Client: An exposed phenylalanine sits amid the strands of this site on anaphase-promoting complex subunit 10, from an unclassified Coemansia. My binder is a nanobody.

The target sequence is: MACSNLPDISSRGHWSASSSKHGYPPTKLIDSNPETFWQSDGQQPHHLSVQFNTRQSIHAIALYLDYEKDESYTPCKLLVFTGTNSRDMQLIRESDITSEPQGWIQLSLSDDLTALQAHFVRIELPLNFENGRDVRVRLAKILGPPPSREIFRNEHILPFTSAEFYTYDSFR

The starting nanobody is: QLQLVESGGGLVQAGGSMRLSCAASRNSNTLYMGWHRQAPGKQRELVAKIILRYPNYADSVKGRFTISRDNTKNTVYLQMNSLKVEDTAVYYCAASFGSDEWEYWGQGTQVTVSS

Predicted complex (target, then binder):
Amino acid sequence: MACSNLPDISSRGHWSASSSKHGYPPTKLIDSNPETFWQSDGQQPHHLSVQFNTRQSIHAIALYLDYEKDESYTPCKLLVFTGTNSRDMQLIRESDITSEPQGWIQLSLSDDLTALQAHFVRIELPLNFENGRDVRVRLAKILGPPPSREIFRNEHILPFTSAEFYTYDSFR
Amino acid sequence: QLQLVESGGGLVQAGGSMRLSCAASRNSNTLYMGWHRQAPGKQRELVAKIILRYPNYADSVKGRFTISRDNTKNTVYLQMNSLKVEDTAVYYCAASFGSDEWEYWGQGTQVTVSS
């Protein structure tokens, strides 16, 4: 499944991992090649992190997974933390991957069109299919909110909620 | 500054059970907490660690030991069942904010398993 049309802000941040097997560094996560992957080689649980120099508006994360190829290396549980850095963050989403994934999976971090503000994202991968020990992830993305062209006027600076409708319903 | 204080150690016969506790001096955002042990003449080794409710265990203790965490009390526990003489060690509580290194350590509590 393709990622949504959300802006990809992955390149704005510095990506790191809990561990990396030689030849399979976290740079493979953002090389746009689903045939390459990052692979862990350390103690469980495994994680990915993205540190941004400035605060970002974040709506979702996405991972490219391939259970058919990776089998027990495929994560089946996600914990997503956001904050300022690895020492100041909080859990914002916990999700199961219950279907055997084959392509992009996307996890929204907000229940509405609003985005979370953060300098830092941590994705913990505590469990794999088949009780696997090490993890592979083929691609990853950090996704910003939709372009606000029709709500493009971010003019709601006052304590109003956004005008709850416009860009996605084919206004104007 | 985070301080960790272990309790619950002591003497127990092989096959017995014991529960260790580790209290943090304040509420903290530590991502990992865990237990290590050091037997006489050996290097310190990881026994168990936990993030939220997701534990991980050394192979030598799987099925016998259970780690749990109570964030409302800022406390992590190690329930040790089916104890063996080989489990005799000083047990240390440790915590980390998410780096690959354990940043805070307790002073240790002695566990002695007699035959």
């Amino acid at each position: 499944m393709a990622c949504s049309n959300l802006p990809d802000i992955s390149s704005r941040g510095h990506w790191s991992a809990s561990s990396s097997k030689h030849g399979y560094p976290p740079t493979k996560l953002i090389d746009s090649n689903p045939e390459t992957f990052w692979q862990s080689d350390g103690q469980q649980p495994h994680h990915l992190s993205v540190q941004f120099n400035t605060r970002q508006s974040i709506h979702a994360i996405a991972l490219y997974l391939d259970y058919e190829k990776d089998e027990s290396y495929t994560p089946c549980k996600l914990l997503v933390f956001t904050g300022t850095n690895s020492r100041d963050m909080q859990l914002i989403r916990e999700s199961d991957i219950t279907s055997e994934p084959q392509g992009w999976i996307q996890l929204s971090l907000s229940d509405d069109l609003t985005a979370l503000q953060a300098h830092f994202v941590r994705i913990e991968l505590p469990l794999n299919f088949e009780n696997g020990r090490d993890v592979r992830v083929r691609l990853a993305k950090i996704l910003g909110p939709p372009p606000s062209r029709e709500i493009f006027r971010n003019e709601h600076i006052l304590p109003f909620t956004s005008a709850e409708f416009y860009t996605y319903d084919s206004f104007r | 500054q985070l301080q960790l204080v272990e309790s619950g150690g002591g003497l127990v016969q092989a096959g017995g059970s014991m529960r260790l506790s580790c209290a943090a001096s304040r509420n903290s955002n530590t991502l990992y907490m865990g237990w290590h042990r050091q037997a006489p003449g050996k290097q310190r080794e990881l026994v168990a660690k936990i993030i939220l409710r997701y534990p991980n265990y050394a192979d030598s203790v799987k099925g016998r030991f259970t780690i749990s965490r109570d964030n409302t009390k800022n406390t992590v526990y190690l329930q040790m069942n089916s104890l063996k003489v080989e489990d005799t060690a000083v047990y240390y509580c440790a915590a980390s904010f998410g780096s690959d290194e354990w940043e805070y350590w307790g002073q240790g509590t002695q566990v002695t398993v007699s035959s």

How do they meet?

Consultant: All structures and outcomes here are computed by comparing predicted interfaces, not measured. Numbering runs sequentially along each chain, without an antibody scheme. That phenylalanine, target Phe81, touches binder Leu31 in CDR1 and Ile51 in CDR2, while CDR3 meets a target loop at Arg87. Each step is judged against the baseline, the best design so far.

Client: Would L31Q/Y32N make the binder better?

Consultant: Probably not; it looks worse. Binder Leu31 rests on target Phe81 and Met89, while binder Tyr32 touches target Pro45 and hydrogen-bonds to Glu124. The variant has no reliable pose, and neither replacement can be blamed alone.

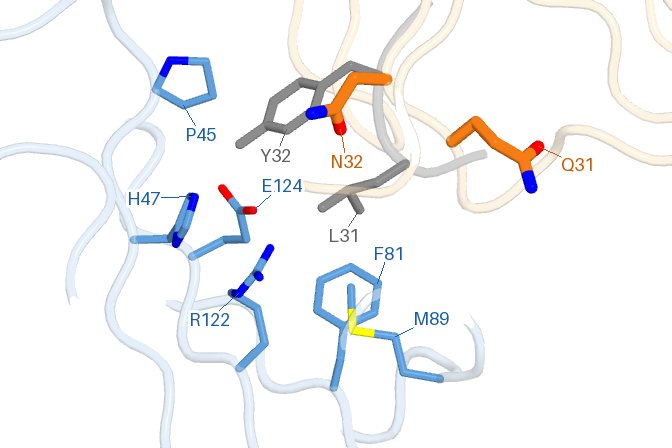
L31Q/Y32N overlaid on the baseline pose near target Phe81, Met89 and Glu124, with old side chains gray, new ones orange and target residues blue. These views use one predicted model apiece and draw its polar contacts as dashes; the text follows the consensus of the predictions, so the two can differ.

Client: Does N56S/F97N give the target a stronger partner?

Consultant: No, an equivalent one is predicted. In CDR2, Ser56 keeps the contact with target Gln44. In CDR3, Asn97 hydrogen-bonds to the backbone of target Arg87, the residue Phe97 leans on. Binder Glu101 gains a salt bridge to that arginine, but CDR2 loses some packing, so the changes may cancel. The baseline stays.

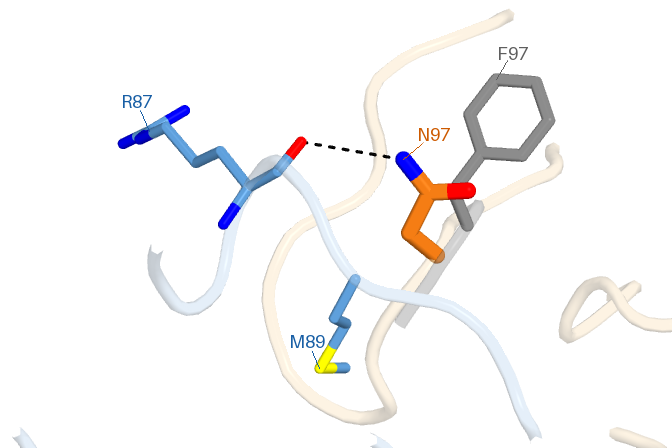
F97N beside target Arg87 and Met89, with the old binder overlaid on the new pose.

Client: Is complex formation favoured or disfavoured by F97D?

Consultant: Disfavoured, in the prediction. Aspartate removes the ring lying against target Arg87, and no dependable pose emerges. An acid might seem suited to arginine, and asparagine is tolerated in the previous pair, so the contacts leave this unexplained.

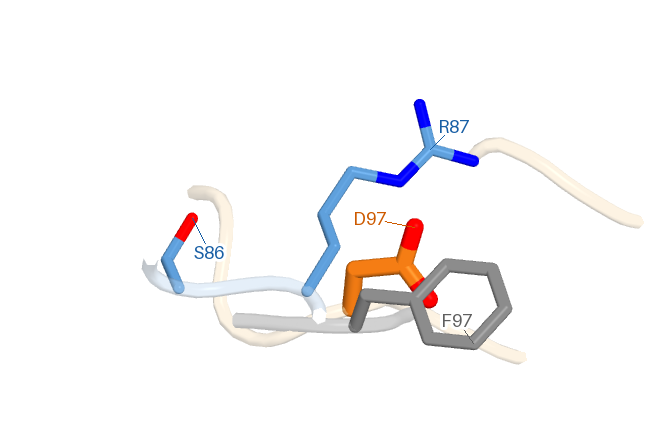
F97D overlaid on the baseline pose near target Ser86 and Arg87.

Client: Should I consider I51D/F97Q a downgrade?

Consultant: Yes, a predicted downgrade. Binder Ile51 lies against target Phe81 and Glu124, so aspartate would put a charge beside a greasy ring and another acid. That is a plausible cause, but the binder also loses its Phe97 ring, and the new pose is uncertain.

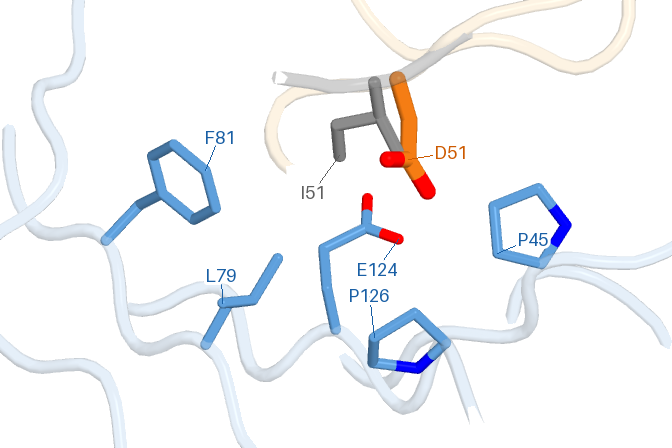
I51D overlaid on the baseline pose near target Leu79, Phe81 and Glu124.

Client: Is it true that L52D would leave binding unaffected?

Consultant: No, binding is expected to drop. Leu52 in CDR2 covers target Leu79 and Leu91. The variant cannot be placed reliably, perhaps because a carboxylate gains nothing for shedding water against two leucines.

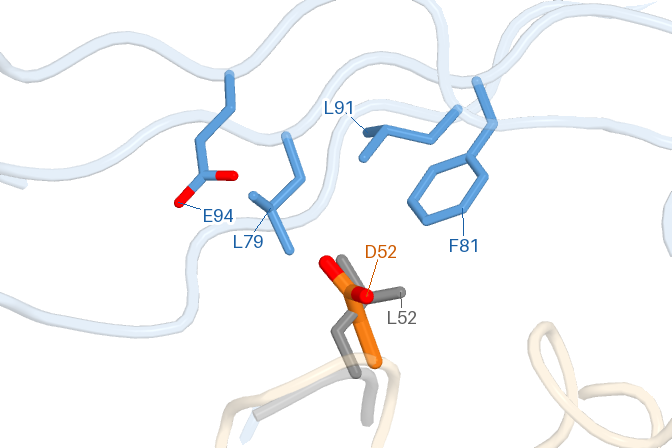
L52D overlaid on the baseline pose near target Leu79 and Leu91.

Client: Would L31N/Y104Q improve the binder?

Consultant: Probably, yes, and by a lot; this becomes the baseline. Binder Asn31 still touches target Phe81 and trades packing on Met89 for a hydrogen bond to its backbone. Binder Tyr32 leaves target Pro45, settles against Glu124 and gains a bond to Arg122. In CDR3, Tyr104 only grazes target Arg87, and Gln104 has no lasting contact. The contacts point toward CDR1, but neither replacement is isolated.

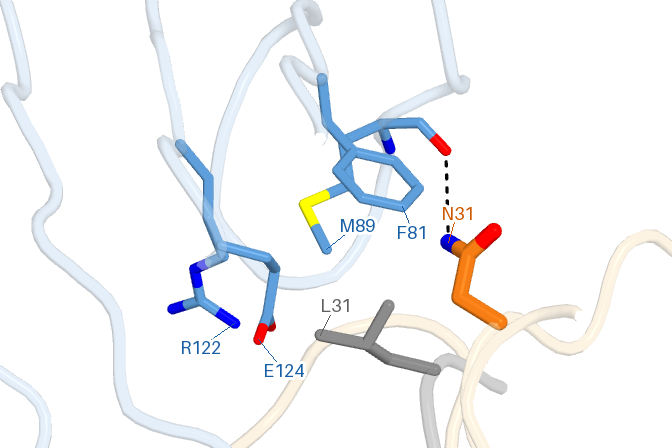
L31N beside target Phe81 and Met89.

Client: Does Y32L give the target a stronger partner than this baseline?

Consultant: No, a far weaker one is predicted, with no trustworthy pose. Binder Tyr32 now lies against target Met89 and Glu124 and hydrogen-bonds to Arg122 and Glu124. Leucine's side chain cannot make those bonds, which probably explains the loss.

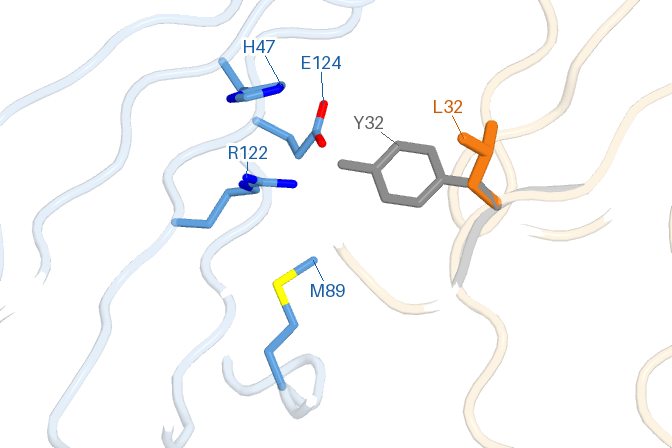
Y32L overlaid on the baseline pose near target Met89, Arg122 and Glu124.

Client: Does G98H favour or disfavour the complex?

Consultant: It strongly disfavours it, as modelled. Gly98 in CDR3 hydrogen-bonds through its backbone to target Arg122. A histidine ring may disturb that close approach, though without a credible pose the cause stays open.

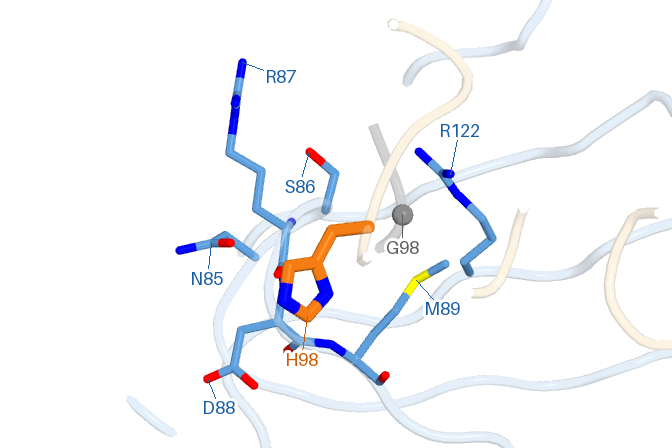
G98H overlaid on the baseline pose near target Ser86, Met89 and Arg122.

Client: Is Y54W a downgrade from the baseline?

Consultant: Yes, a large one in the prediction. Tyr54 in CDR2 nestles among target Lys77, Leu79, Glu94, Pro126 and Leu127, hydrogen-bonding to the lysine and glutamate. Tryptophan's placement is uncertain; its double ring may be too big for that niche.

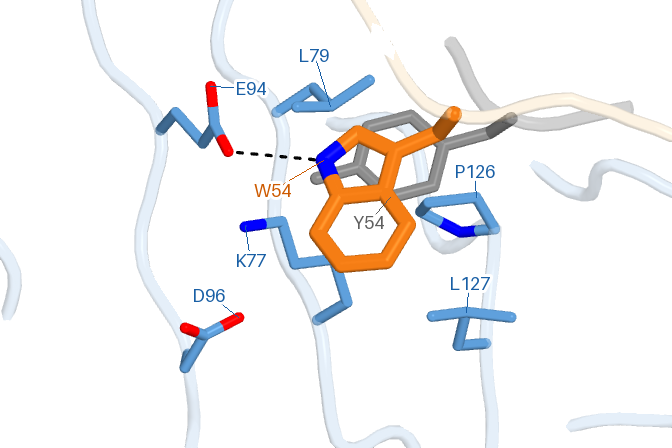
Y54W among target Lys77, Leu79, Glu94, Pro126 and Leu127.

Client: Would Y32K leave binding as it is?

Consultant: No, predicted binding drops sharply, and no pose is convincing. Lysine could in principle pair with target Glu124, but Arg122 is alongside. Tyrosine's neutral hydroxyl can bond with both while its ring supplies packing, a combination that seems hard to replace.

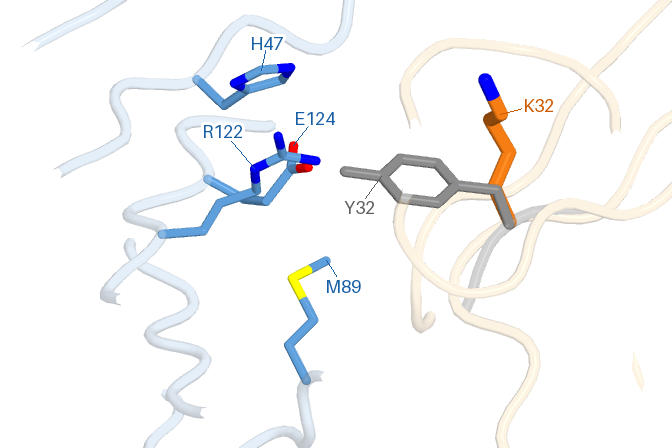
Y32K overlaid on the baseline pose near target Arg122 and Glu124.

Client: Would I51L make a better binder?

Consultant: Probably, yes, and it is carried forward. Binder Leu51 keeps target Leu79 and Glu124 and exchanges Phe81 for Pro45. Moving the branch along the side chain may improve the fit, even though binder Tyr54 loses packing on target Glu94 and binder Asp100 loses a hydrogen bond to target His47.

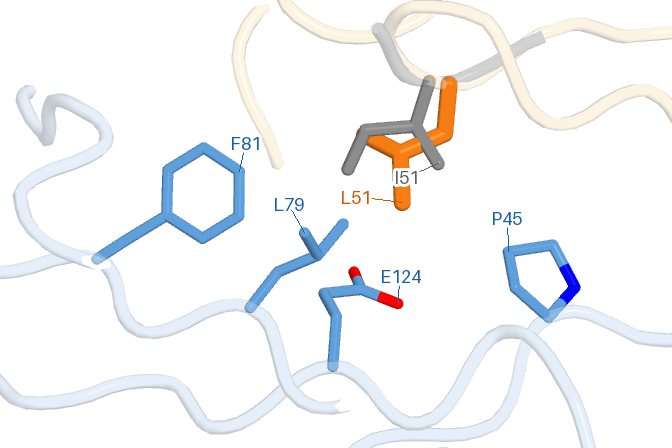
I51L among target Pro45, Leu79, Phe81 and Glu124.

Client: Does the target get a stronger partner with Y54D?

Consultant: No, a much weaker one is expected. Aspartate removes the ring that contacts target Leu79, Pro126 and Leu127 and would bring negative charge near Glu94. Either could matter, as the variant has no settled pose.

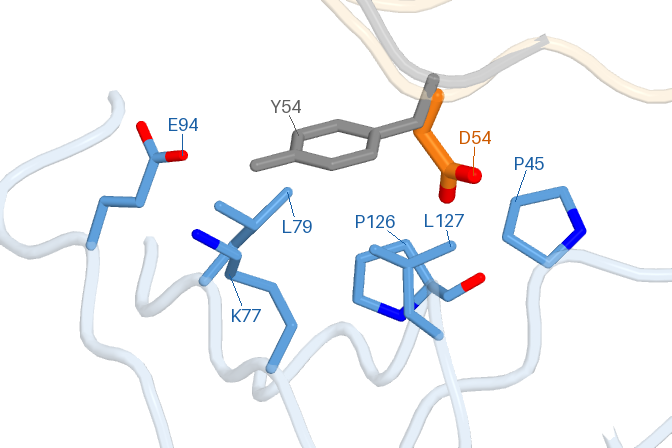
Y54D overlaid on the baseline pose near target Leu79, Glu94, Pro126 and Leu127.

Client: Is complex formation favoured or disfavoured by R53H/G98E?

Consultant: Neither; predicted formation is about the same, so the baseline stays. In CDR2, His53 gives up arginine's salt bridge to target Glu94, but also its like-charge approach to Lys77. Binder Gly98 only brushes the target in this baseline, whereas Glu98 hydrogen-bonds to target Ser86 and forms a salt bridge with Arg122. Gains may offset losses, and position 98 evidently can hold a side chain.

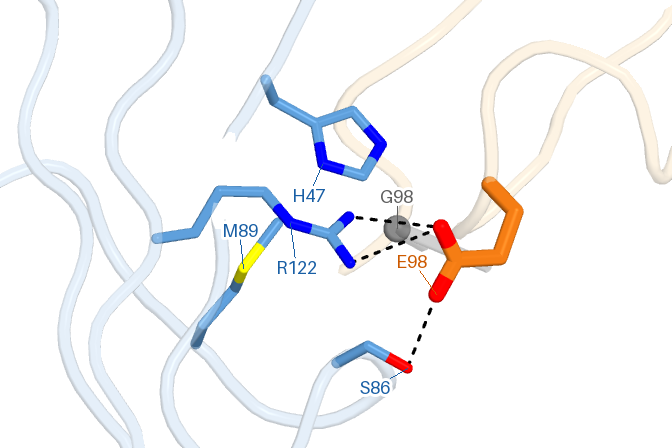
G98E beside target Ser86 and Arg122.

Client: Should N31V count as a downgrade?

Consultant: No, it is a large predicted upgrade and becomes the baseline. Binder Asn31 by now touches only target Phe81, while valine reaches Met89 too. Leucine also touches both, so valine's compactness may be part of the benefit. Binder Asn56, Ser99 and Asp100 gain hydrogen bonds to target Gln44, Ser86 and His47 respectively, while binder Lys49 loses its bond to the Gln44 backbone.

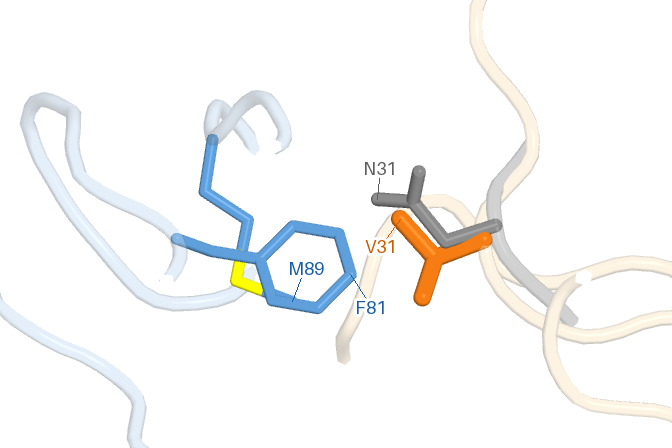
N31V beside target Phe81 and Met89.

Client: Is it true that Y54F would leave binding unaffected?

Consultant: Yes, predicted binding is essentially unaffected, and tyrosine stays. Phenylalanine loses the hydrogen bonds to target Lys77 and Glu94 but keeps the packing. Taken with tryptophan and aspartate, this suggests that a ring of this size matters more than the hydroxyl.

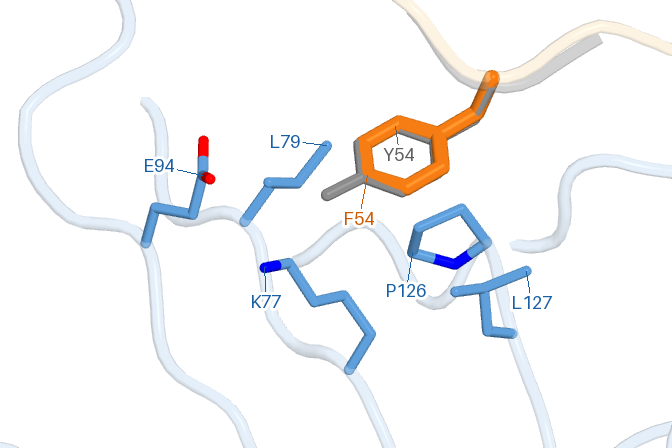
Y54F among target Lys77, Leu79, Glu94, Pro126 and Leu127.

Client: Which design ranks highest overall?

Consultant: The one carrying L31V/I51L/Y104Q. It ranks far above the start, and its interface is predicted with confidence.

Its sequence is: QLQLVESGGGLVQAGGSMRLSCAASRNSNTVYMGWHRQAPGKQRELVAKILLRYPNYADSVKGRFTISRDNTKNTVYLQMNSLKVEDTAVYYCAASFGSDEWEQWGQGTQVTVSS

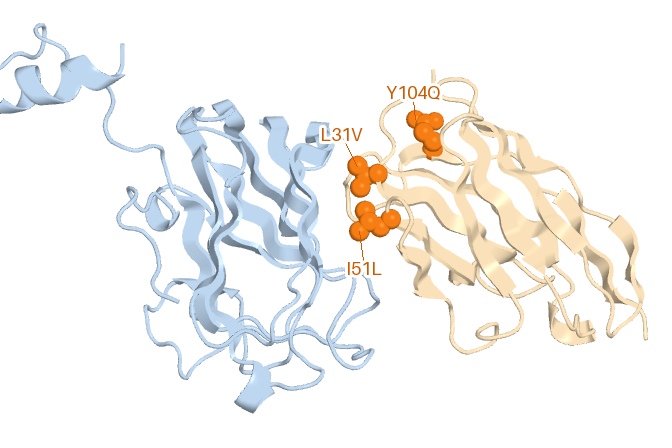
The whole final complex, with the target pale blue, the binder pale orange and side chains differing from the start as orange spheres.

Client: What does this target want from a binder?

Consultant: The predictions favour closely fitted nonpolar side chains over the strands: binder Val31 on target Phe81 and Met89, binder Leu51 and Leu52 around target Leu79, and tyrosine or phenylalanine at binder position 54 against target Pro126 and Leu127. They also favour binder Tyr32, bonding to both target Arg122 and Glu124.

CDR3 meets the target's Ser86 and Arg87 loop and allows some latitude, since binder Asn97 and Glu98 are each tolerated within a paired replacement. On the binder, the predictions argue against aspartate at 52, 54 or 97, and possibly 51, along with leucine or lysine at 32, tryptophan at 54 and histidine at 98. A nearby opposite charge on the target appears to be too little reason to give up a well-placed ring.